The target is the recombination enhancement function protein.

Target sequence: MKRTPLKRGKPLRAKTRMKQRSDKRKAYRASDEGKAATAYLQAVKRLPCAVCSAPPPSDAHHVICDRFGTRKSSDWDAIPLCKKHHQDGPEAIHNGKASWVALHGPDWEYIDQTQLQILGEVRDV

Starting binder, a 65-residue minibinder: SEMEMVKQRIIFAEMLLKHNGAYLRGLEEAARKDEADMRRTRRLMARVRAALAKLRARLAELEAQ

The two are predicted to dock like this:
């Protein structure tokens, strides 16, 4: 009886650990909390740009500036930015964080207004 | 519909309270650490001021020689 040769073995710990992290991320996104976070990001995209008021759609930008008391932003810290201020060209935060911050302040300063706008507690600007 | 929008905003508010509450607890812990760092830094500055005064006095002595 022929034995089917096993494919070249992958390192068990590294592969299992990477698969567990990928499965954990998929499980989160399928959960009620993950579905709510996805819906929240869609709501952020429907707001005008936080810095220039360009009309939607915006990108949902997860804040990247250092702030007191946290190292990571979450989906609930996302803010609306137009492509010009988010990713495209010399005015984008991802293409020049220091110059962007000098002009607009740190990006985390826009989180609270974004949350209140989405809840209907302040008007869009 | 308005009912569906209100239901969605309630879910967002509940999740935002959870998220912002965790952020607030992190700020409170960081503030305690920052208070300790301020006390340490004030002590260091006092030592540096004393050293500066001694160095200025020594320089004045050397310039007078």
């Amino acid at each position: 009886m022929k034995r089917t040769p096993l494919k070249r073995g992958k390192p068990l710990r590294a592969k299992t650990r990477m698969k567990q992290r990928s499965d954990k991320r998929k499980a989160y996104r399928a959960s009620d909390e993950g579905k709510a976070a996805t819906a929240y990001l869609q709501a952020v995209k429907r707001l005008p740009c936080a810095v220039c008021s360009a009309p939607p759609p915006s990108d949902a930008h997860h804040v990247i500036c250092d702030r007191f008391g946290t190292r990571k932003s979450s989906d609930w810290d996302a803010i609306p930015l137009c492509k010009k201020h988010h990713q495209d060209g010399p005015e984008a935060i991802h293409n020049g964080k220091a110059s962007w911050v000098a002009l607009h302040g740190p990006d985390w300063e826009y989180i609270d207004q974004t949350q209140l706008q989405i809840l209907g507690e302040v008007r869009d600007v | 519909s308005e009912m569906e929008m209100v239901k969605q905003r309630i879910i967002f508010a509940e999740m935002l309270l959870k998220h912002n509450g965790a952020y607030l607890r992190g700020l409170e812990e960081a503030a305690r650490k920052d208070e300790a760092d301020m006390r340490r830094t004030r002590r260091l500055m006092a030592r540096v001021r004393a050293a500066l005064a001694k160095l200025r006095a020594r320089l004045a002595e050397l310039e007078a020689q």

All structures and effects on binding described here are computed predictions, not measurements.

For the I11T mutant, the predicted strength of binding holds steady. Binder residue I11, on the first helix, only grazes the target's A36, and threonine does the same. The edit trades a hydrophobic side chain for a smaller, more polar one, but there seems to be little contact here to lose. The starting binder remains the best design so far.

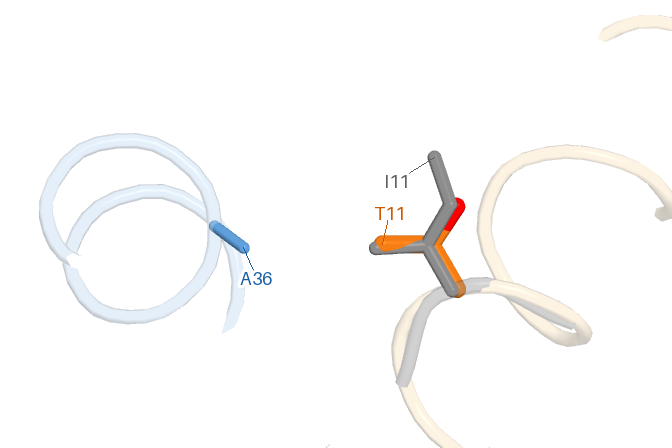
Close-up of I11T beside target residue A36, with the old side chain in gray, the new one in orange and the target in blue. Only one of the repeated predictions is pictured each time, with dashes for its possible hydrogen bonds; the text counts only contacts that most of the models share.

The predicted outcome of F12L/L27W is a loss of binding to the target. The binder's F12, on the first helix, rests against a hydrophobic patch formed by the target's A39, Y40, A43, W76 and I118. Farther along that helix, L27 lies against F68 in a target loop. The mutant yields no reliable bound structure, so its new contacts are unknown. Leucine may fill the patch less well than a flat ring, or tryptophan may be too bulky beside the loop. Either edit could be responsible, and neither is kept.

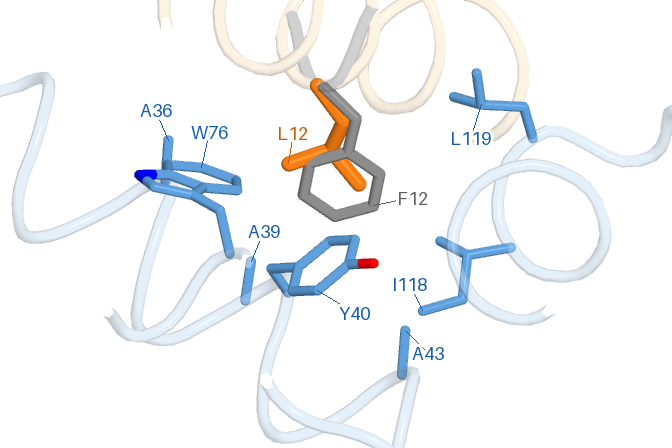
Close-up of F12L with target residues A36, A39, Y40, A43, W76, I118 and L119.

The L16A mutant is expected to lose affinity for the target. The binder's L16 sits one helical turn from F12 and reaches the target's Y40, W76, Q115 and L119. With alanine there, the binder cannot be placed on the target with confidence. Because this edit comes alone, the loss belongs to position 16. A lone methyl group probably falls short of the surface that leucine covers, leaving a gap in the interface. Leucine stays.

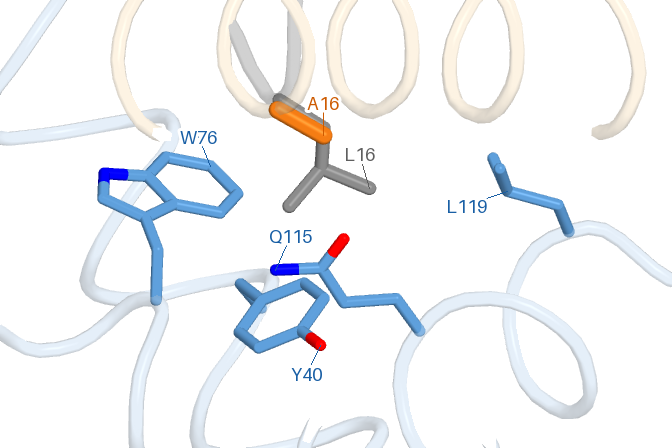
Close-up of L16A with target residues Y40, W76, Q115 and L119.

The A13M/K18R mutant's modelled grip on the target is looser than before. Both edits lie on the binder's first helix, where A13 nestles against the target's L119 and K18 forms a salt bridge with the target's E33. No dependable complex emerges for the mutant. Arginine keeps lysine's positive charge, whereas methionine needs much more room than alanine, so crowding against L119 is a plausible cause. The edits are not tested separately, however, and both are dropped.

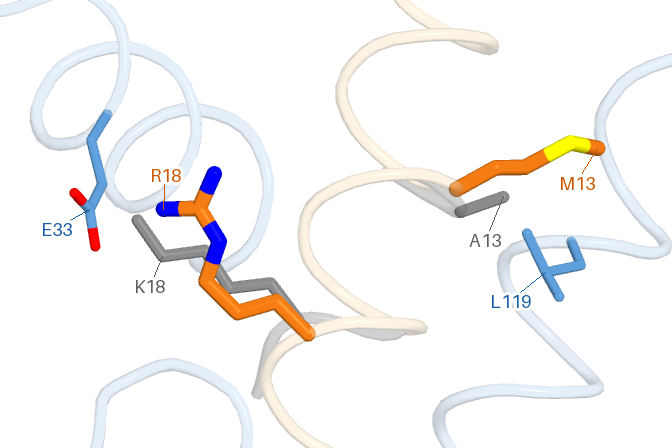
Close-up of A13M/K18R with target residues E33 and L119.

The binder is next altered by Y23F, and its predicted grip on the target stays as it was. Y23, on the binder's first helix, leans on the target's R67 and T70 and makes a hydrogen bond to the backbone of F68. Phenylalanine has no hydroxyl and gives up that bond, but its ring lies against R67 and F68. The bond therefore appears dispensable, or the new packing makes up for it. With no clear gain, the edit is not carried forward.

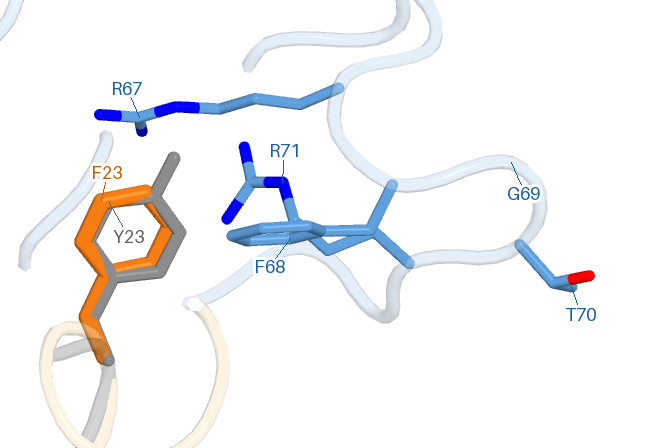
Close-up of Y23F with target residues R67, F68, G69, T70 and R71.

For the F12Y/D34G mutant, the computed strength of binding is about the same. Tyrosine at binder position 12 keeps the ring against the target's A39, Y40, W76 and I118. It loses touch with A43 but adds a hydrogen bond to the backbone of A39. In the binder's loop, D34 touches the target's F68, while glycine makes no lasting contact. The patch seems to accept either aromatic ring, although a small gain from one edit could hide a small loss from the other. Neither is adopted.

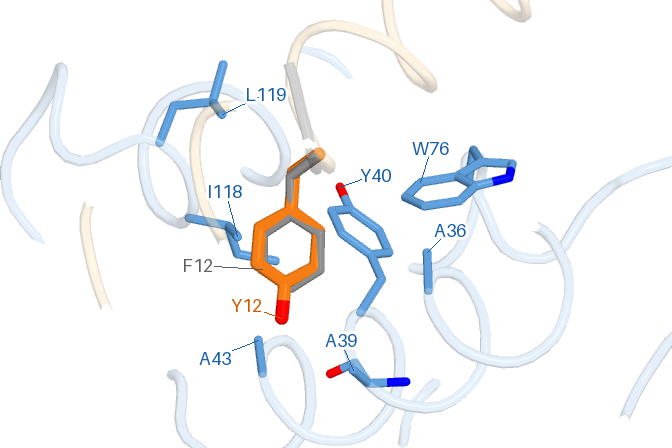
Close-up of F12Y with target residues A36, A39, Y40, A43, W76, I118 and L119.

The predicted outcome of A30L is no real change in binding. A30, in the binder's loop, touches the target's F68, and the longer leucine reaches G69 as well. An added contact need not improve a design: hydrophobic bulk helps most when it becomes well buried, which may not happen where one loop meets another. The starting binder is still the best design so far.

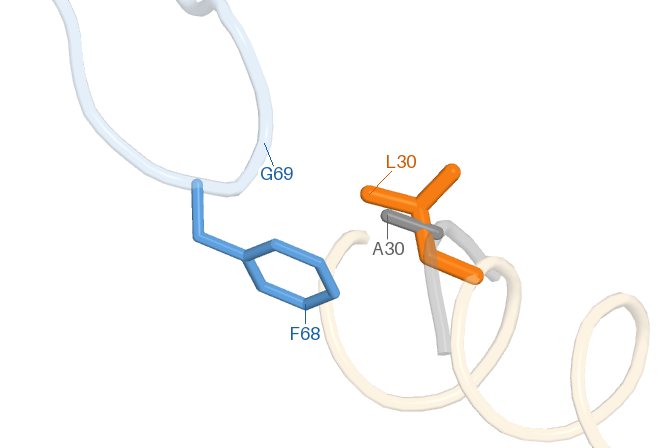
Close-up of A30L with target residues F68 and G69.

The L16Q/D34N mutant is expected to keep the affinity of the best design so far. Glutamine at binder position 16 gives up leucine's contacts with the target's Y40 and W76. It stays against Q115 and L119, though, and forms a hydrogen bond to the backbone of Q115. Asparagine at binder position 34 loses the contact with the target's F68. Unlike alanine, glutamine is close to leucine in size and has an amide to offer, which may offset the lost hydrophobic packing. The pair is not retained.

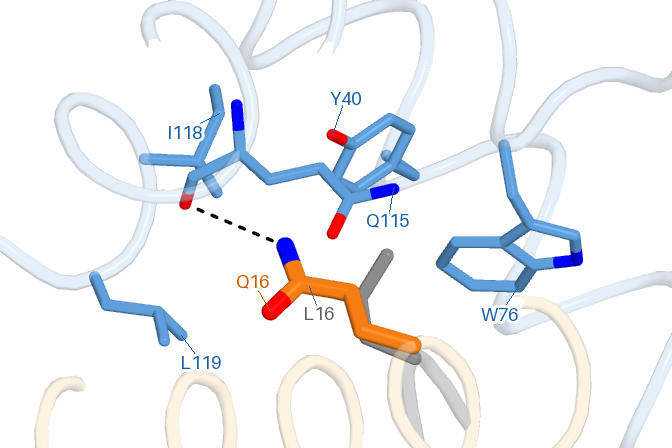
Close-up of L16Q with target residues Y40, W76, Q115, I118 and L119.

The R9M/N20Y mutant's predicted hold on the target is weaker than before. On the binder's first helix, R9 donates a hydrogen bond to the backbone of the target's I118 and rests on L119, while N20 hydrogen-bonds to the target's Q115. The mutant has no trustworthy bound model. Methionine's side chain cannot donate a hydrogen bond, and tyrosine is probably too long to reproduce the one asparagine makes. Either change could explain the result, and both are set aside.

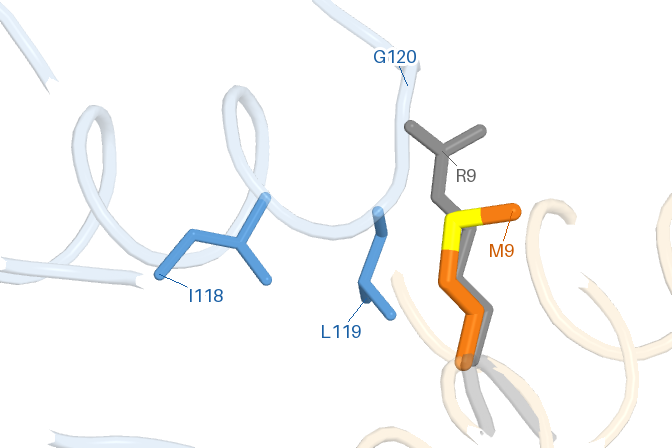
Close-up of R9M with target residues I118, L119 and G120.

The binder is then altered by M15Y/D37E, which tightens its modelled grip on the target. M15, on the binder's first helix, lies against the target's E33 and W76. Tyrosine keeps those contacts, extends to A36 and forms a hydrogen bond to the backbone of E33. Position 37, on the binder's second helix, has no lasting contact with the target as either aspartate or glutamate. The contacts point toward tyrosine, with its broad ring and polar tip, but this mutant cannot separate the two edits. Both are carried forward in what is now the best design so far.

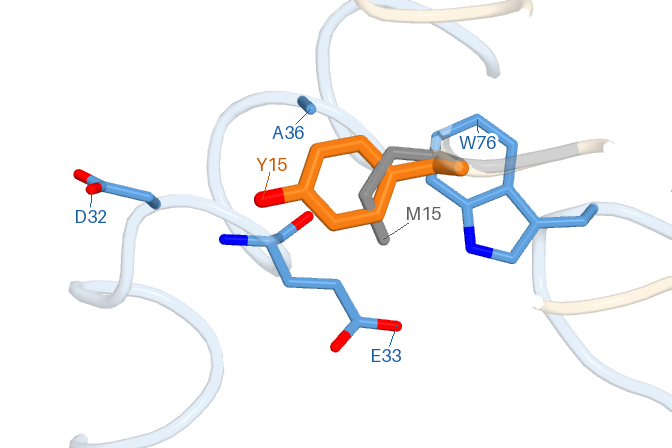
Close-up of M15Y with target residues D32, E33, A36 and W76.

For the L16W/Y23F mutant, the predicted strength of binding falls sharply. In the best design so far, the binder's L16 still meets the target's Y40, W76, Q115 and L119, while its Y23 now rests on the target's R71. The mutant gives no convincing complex. Y23F alone made little difference in the starting binder, so suspicion falls on tryptophan, whose double ring may not fit a space that takes leucine or glutamine. That remains an inference, since the surrounding design has changed. Neither edit is kept.

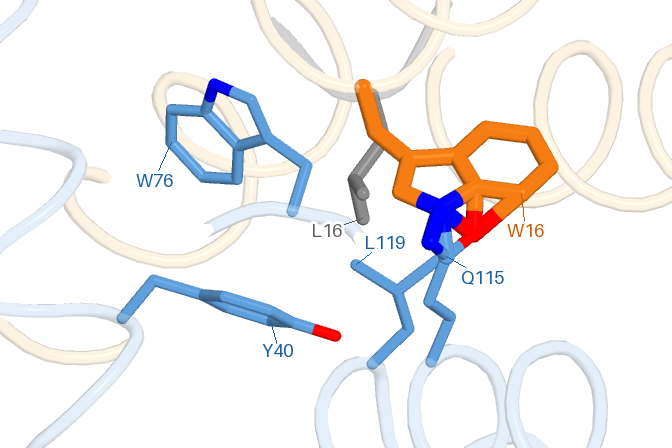
Close-up of L16W with target residues Y40, W76, Q115 and L119.

The computed outcome of F12T/L16K is a large loss of binding. Together, the binder's F12 and L16 cover the hydrophobic surface around the target's Y40 and W76, with F12 also reaching I118 and L16 reaching L119. Once both are replaced, no reliable binding arrangement is found. Threonine is much smaller than phenylalanine, and lysine brings a charge that is costly to bury, unlike the neutral glutamine tolerated earlier. Both edits may do harm, in unknown shares, and both are discarded.

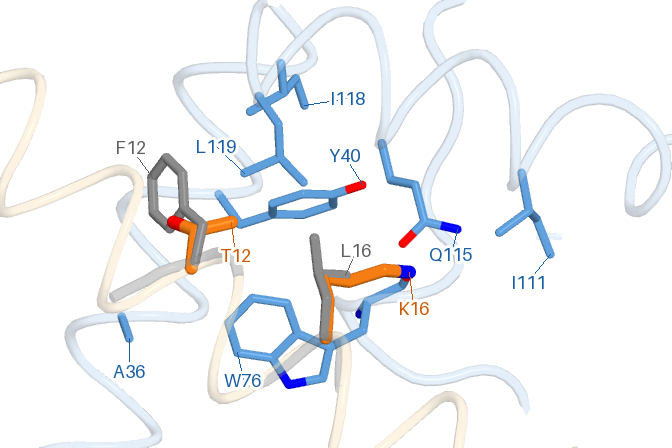
Close-up of F12T/L16K with target residues A36, Y40, W76, I111, Q115, I118 and L119.

The Y15F mutant is expected to lose affinity for the target. Phenylalanine at binder position 15 still lies against the target's E33, A36 and W76, and also touches D32, but the hydrogen bond to the backbone of E33 is gone. Only the hydroxyl has been removed, so that bond likely matters, which supports a role for tyrosine in the gain from M15Y/D37E. The same edit made little difference at binder position 23, showing that a hydroxyl's value depends on its setting. Y15 stays.

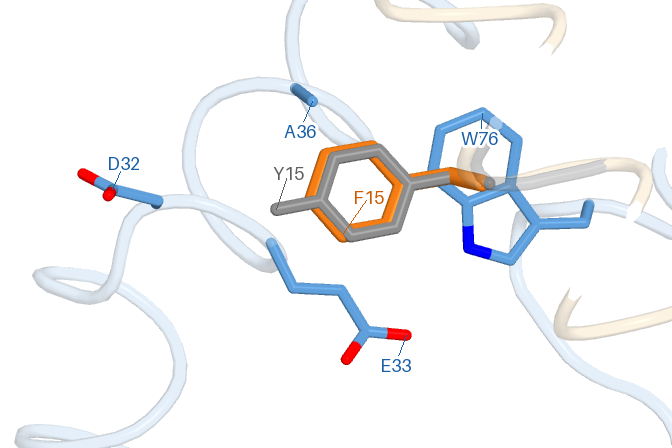
Close-up of Y15F with target residues D32, E33, A36 and W76.

The R9Q mutant's predicted grip on the target is much tighter than before. Like arginine, glutamine at binder position 9 hydrogen-bonds to the backbone of the target's I118 and rests on L119, so the local contacts do not explain the gain. Elsewhere, the binder's D34 regains its contact with the target's F68, and A51 on the binder's second helix comes against the target's L119. A shorter, neutral side chain that keeps the hydrogen bond may let the binder settle more snugly. R9Q joins M15Y/D37E in the best design so far.

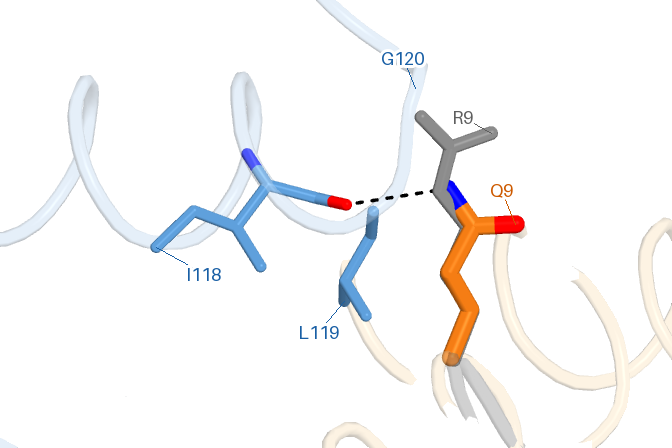
Close-up of R9Q with target residues I118, L119 and G120.

The binder is next altered by Y23H, which greatly loosens its modelled grip on the target. By now the binder's Y23 only brushes the target's R67, F68 and R71, and histidine settles against R67. Contacts vanish farther away: the binder's F12 leaves the target's A43, its A51 leaves the target's E121, and its K54 loses a salt bridge to that same glutamate. The smaller, more polar ring may shift how the whole binder sits in a way that phenylalanine did not, although the light local contacts do not show why. The edit is not kept.

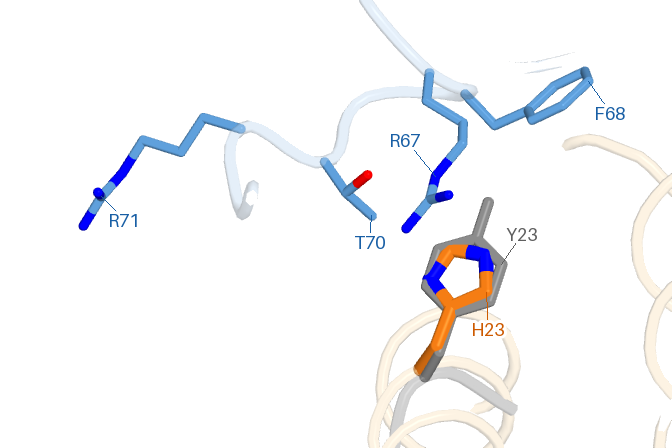
Close-up of Y23H with target residues R67, F68, T70 and R71.

For the Y15Q/L27Y mutant, the predicted strength of binding drops steeply. The binder's Y15 supplies both packing on the target's E33, A36 and W76 and the hydrogen bond to the E33 backbone, whereas its L27 only skims the target's F68. No credible bound structure is obtained. Glutamine can form hydrogen bonds but lacks tyrosine's ring and reach, which may account for the loss. Yet both mutants with a large aromatic residue at position 27 fare poorly, so L27Y may contribute. Neither edit is carried forward.

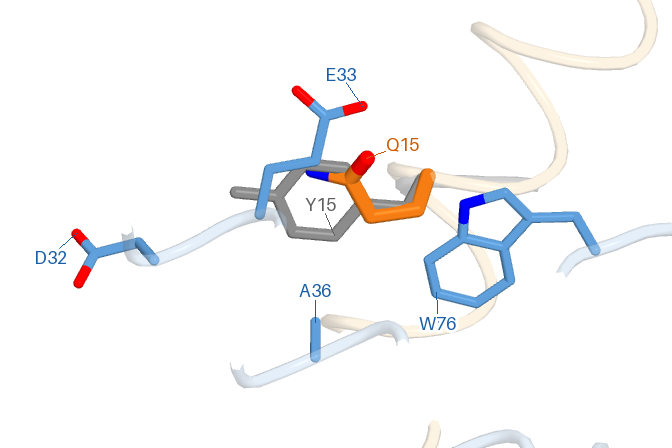
Close-up of Y15Q with target residues D32, E33, A36 and W76.

The best design overall is R9Q/M15Y/D37E. It has a confidently modelled interface and is predicted to bind far better than the starting binder.

Final sequence: SEMEMVKQQIIFAEYLLKHNGAYLRGLEEAARKDEAEMRRTRRLMARVRAALAKLRARLAELEAQ

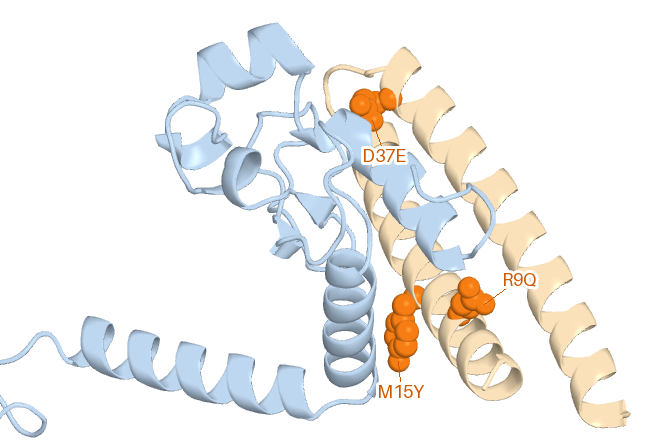
The whole final complex, with the target in pale blue, the binder in pale orange and the side chains that differ from the start as orange spheres.

Against this target, the predictions favor a binder helix that covers the hydrophobic surface around the target's Y40, W76, I118 and L119. On the binder, that means an aromatic ring at position 12, phenylalanine or tyrosine, and a medium-sized, uncharged side chain at 16, leucine or possibly glutamine. They also favor hydrogen bonds to the target's backbone, from glutamine at 9 to I118 and from tyrosine at 15 to E33. Position 23 does best with tyrosine or, judging from the starting binder, phenylalanine.

Other contacts support the final model but are never tested individually. The binder's K18 pairs with the target's E33, H19 hydrogen-bonds to the target's S74 and D77, and N20 to the target's Q115. On the binder's second helix, L44, R47, V48 and A51 cover the target's L116 and L119, flanked by salt bridges from R40 to the target's D112 and from K54 to the target's E121. Binder positions 11, 30 and 34 appear tolerant of the changes tried.

The predictions most directly disfavor alanine at binder position 16, phenylalanine in place of tyrosine at 15, and histidine at 23. With less certainty, because the edits come in pairs, they argue against losing the ring at 12 or 15, placing tryptophan or lysine at 16, enlarging the side chains at 13 or 27, and giving up the hydrogen bonds at 9 and 20.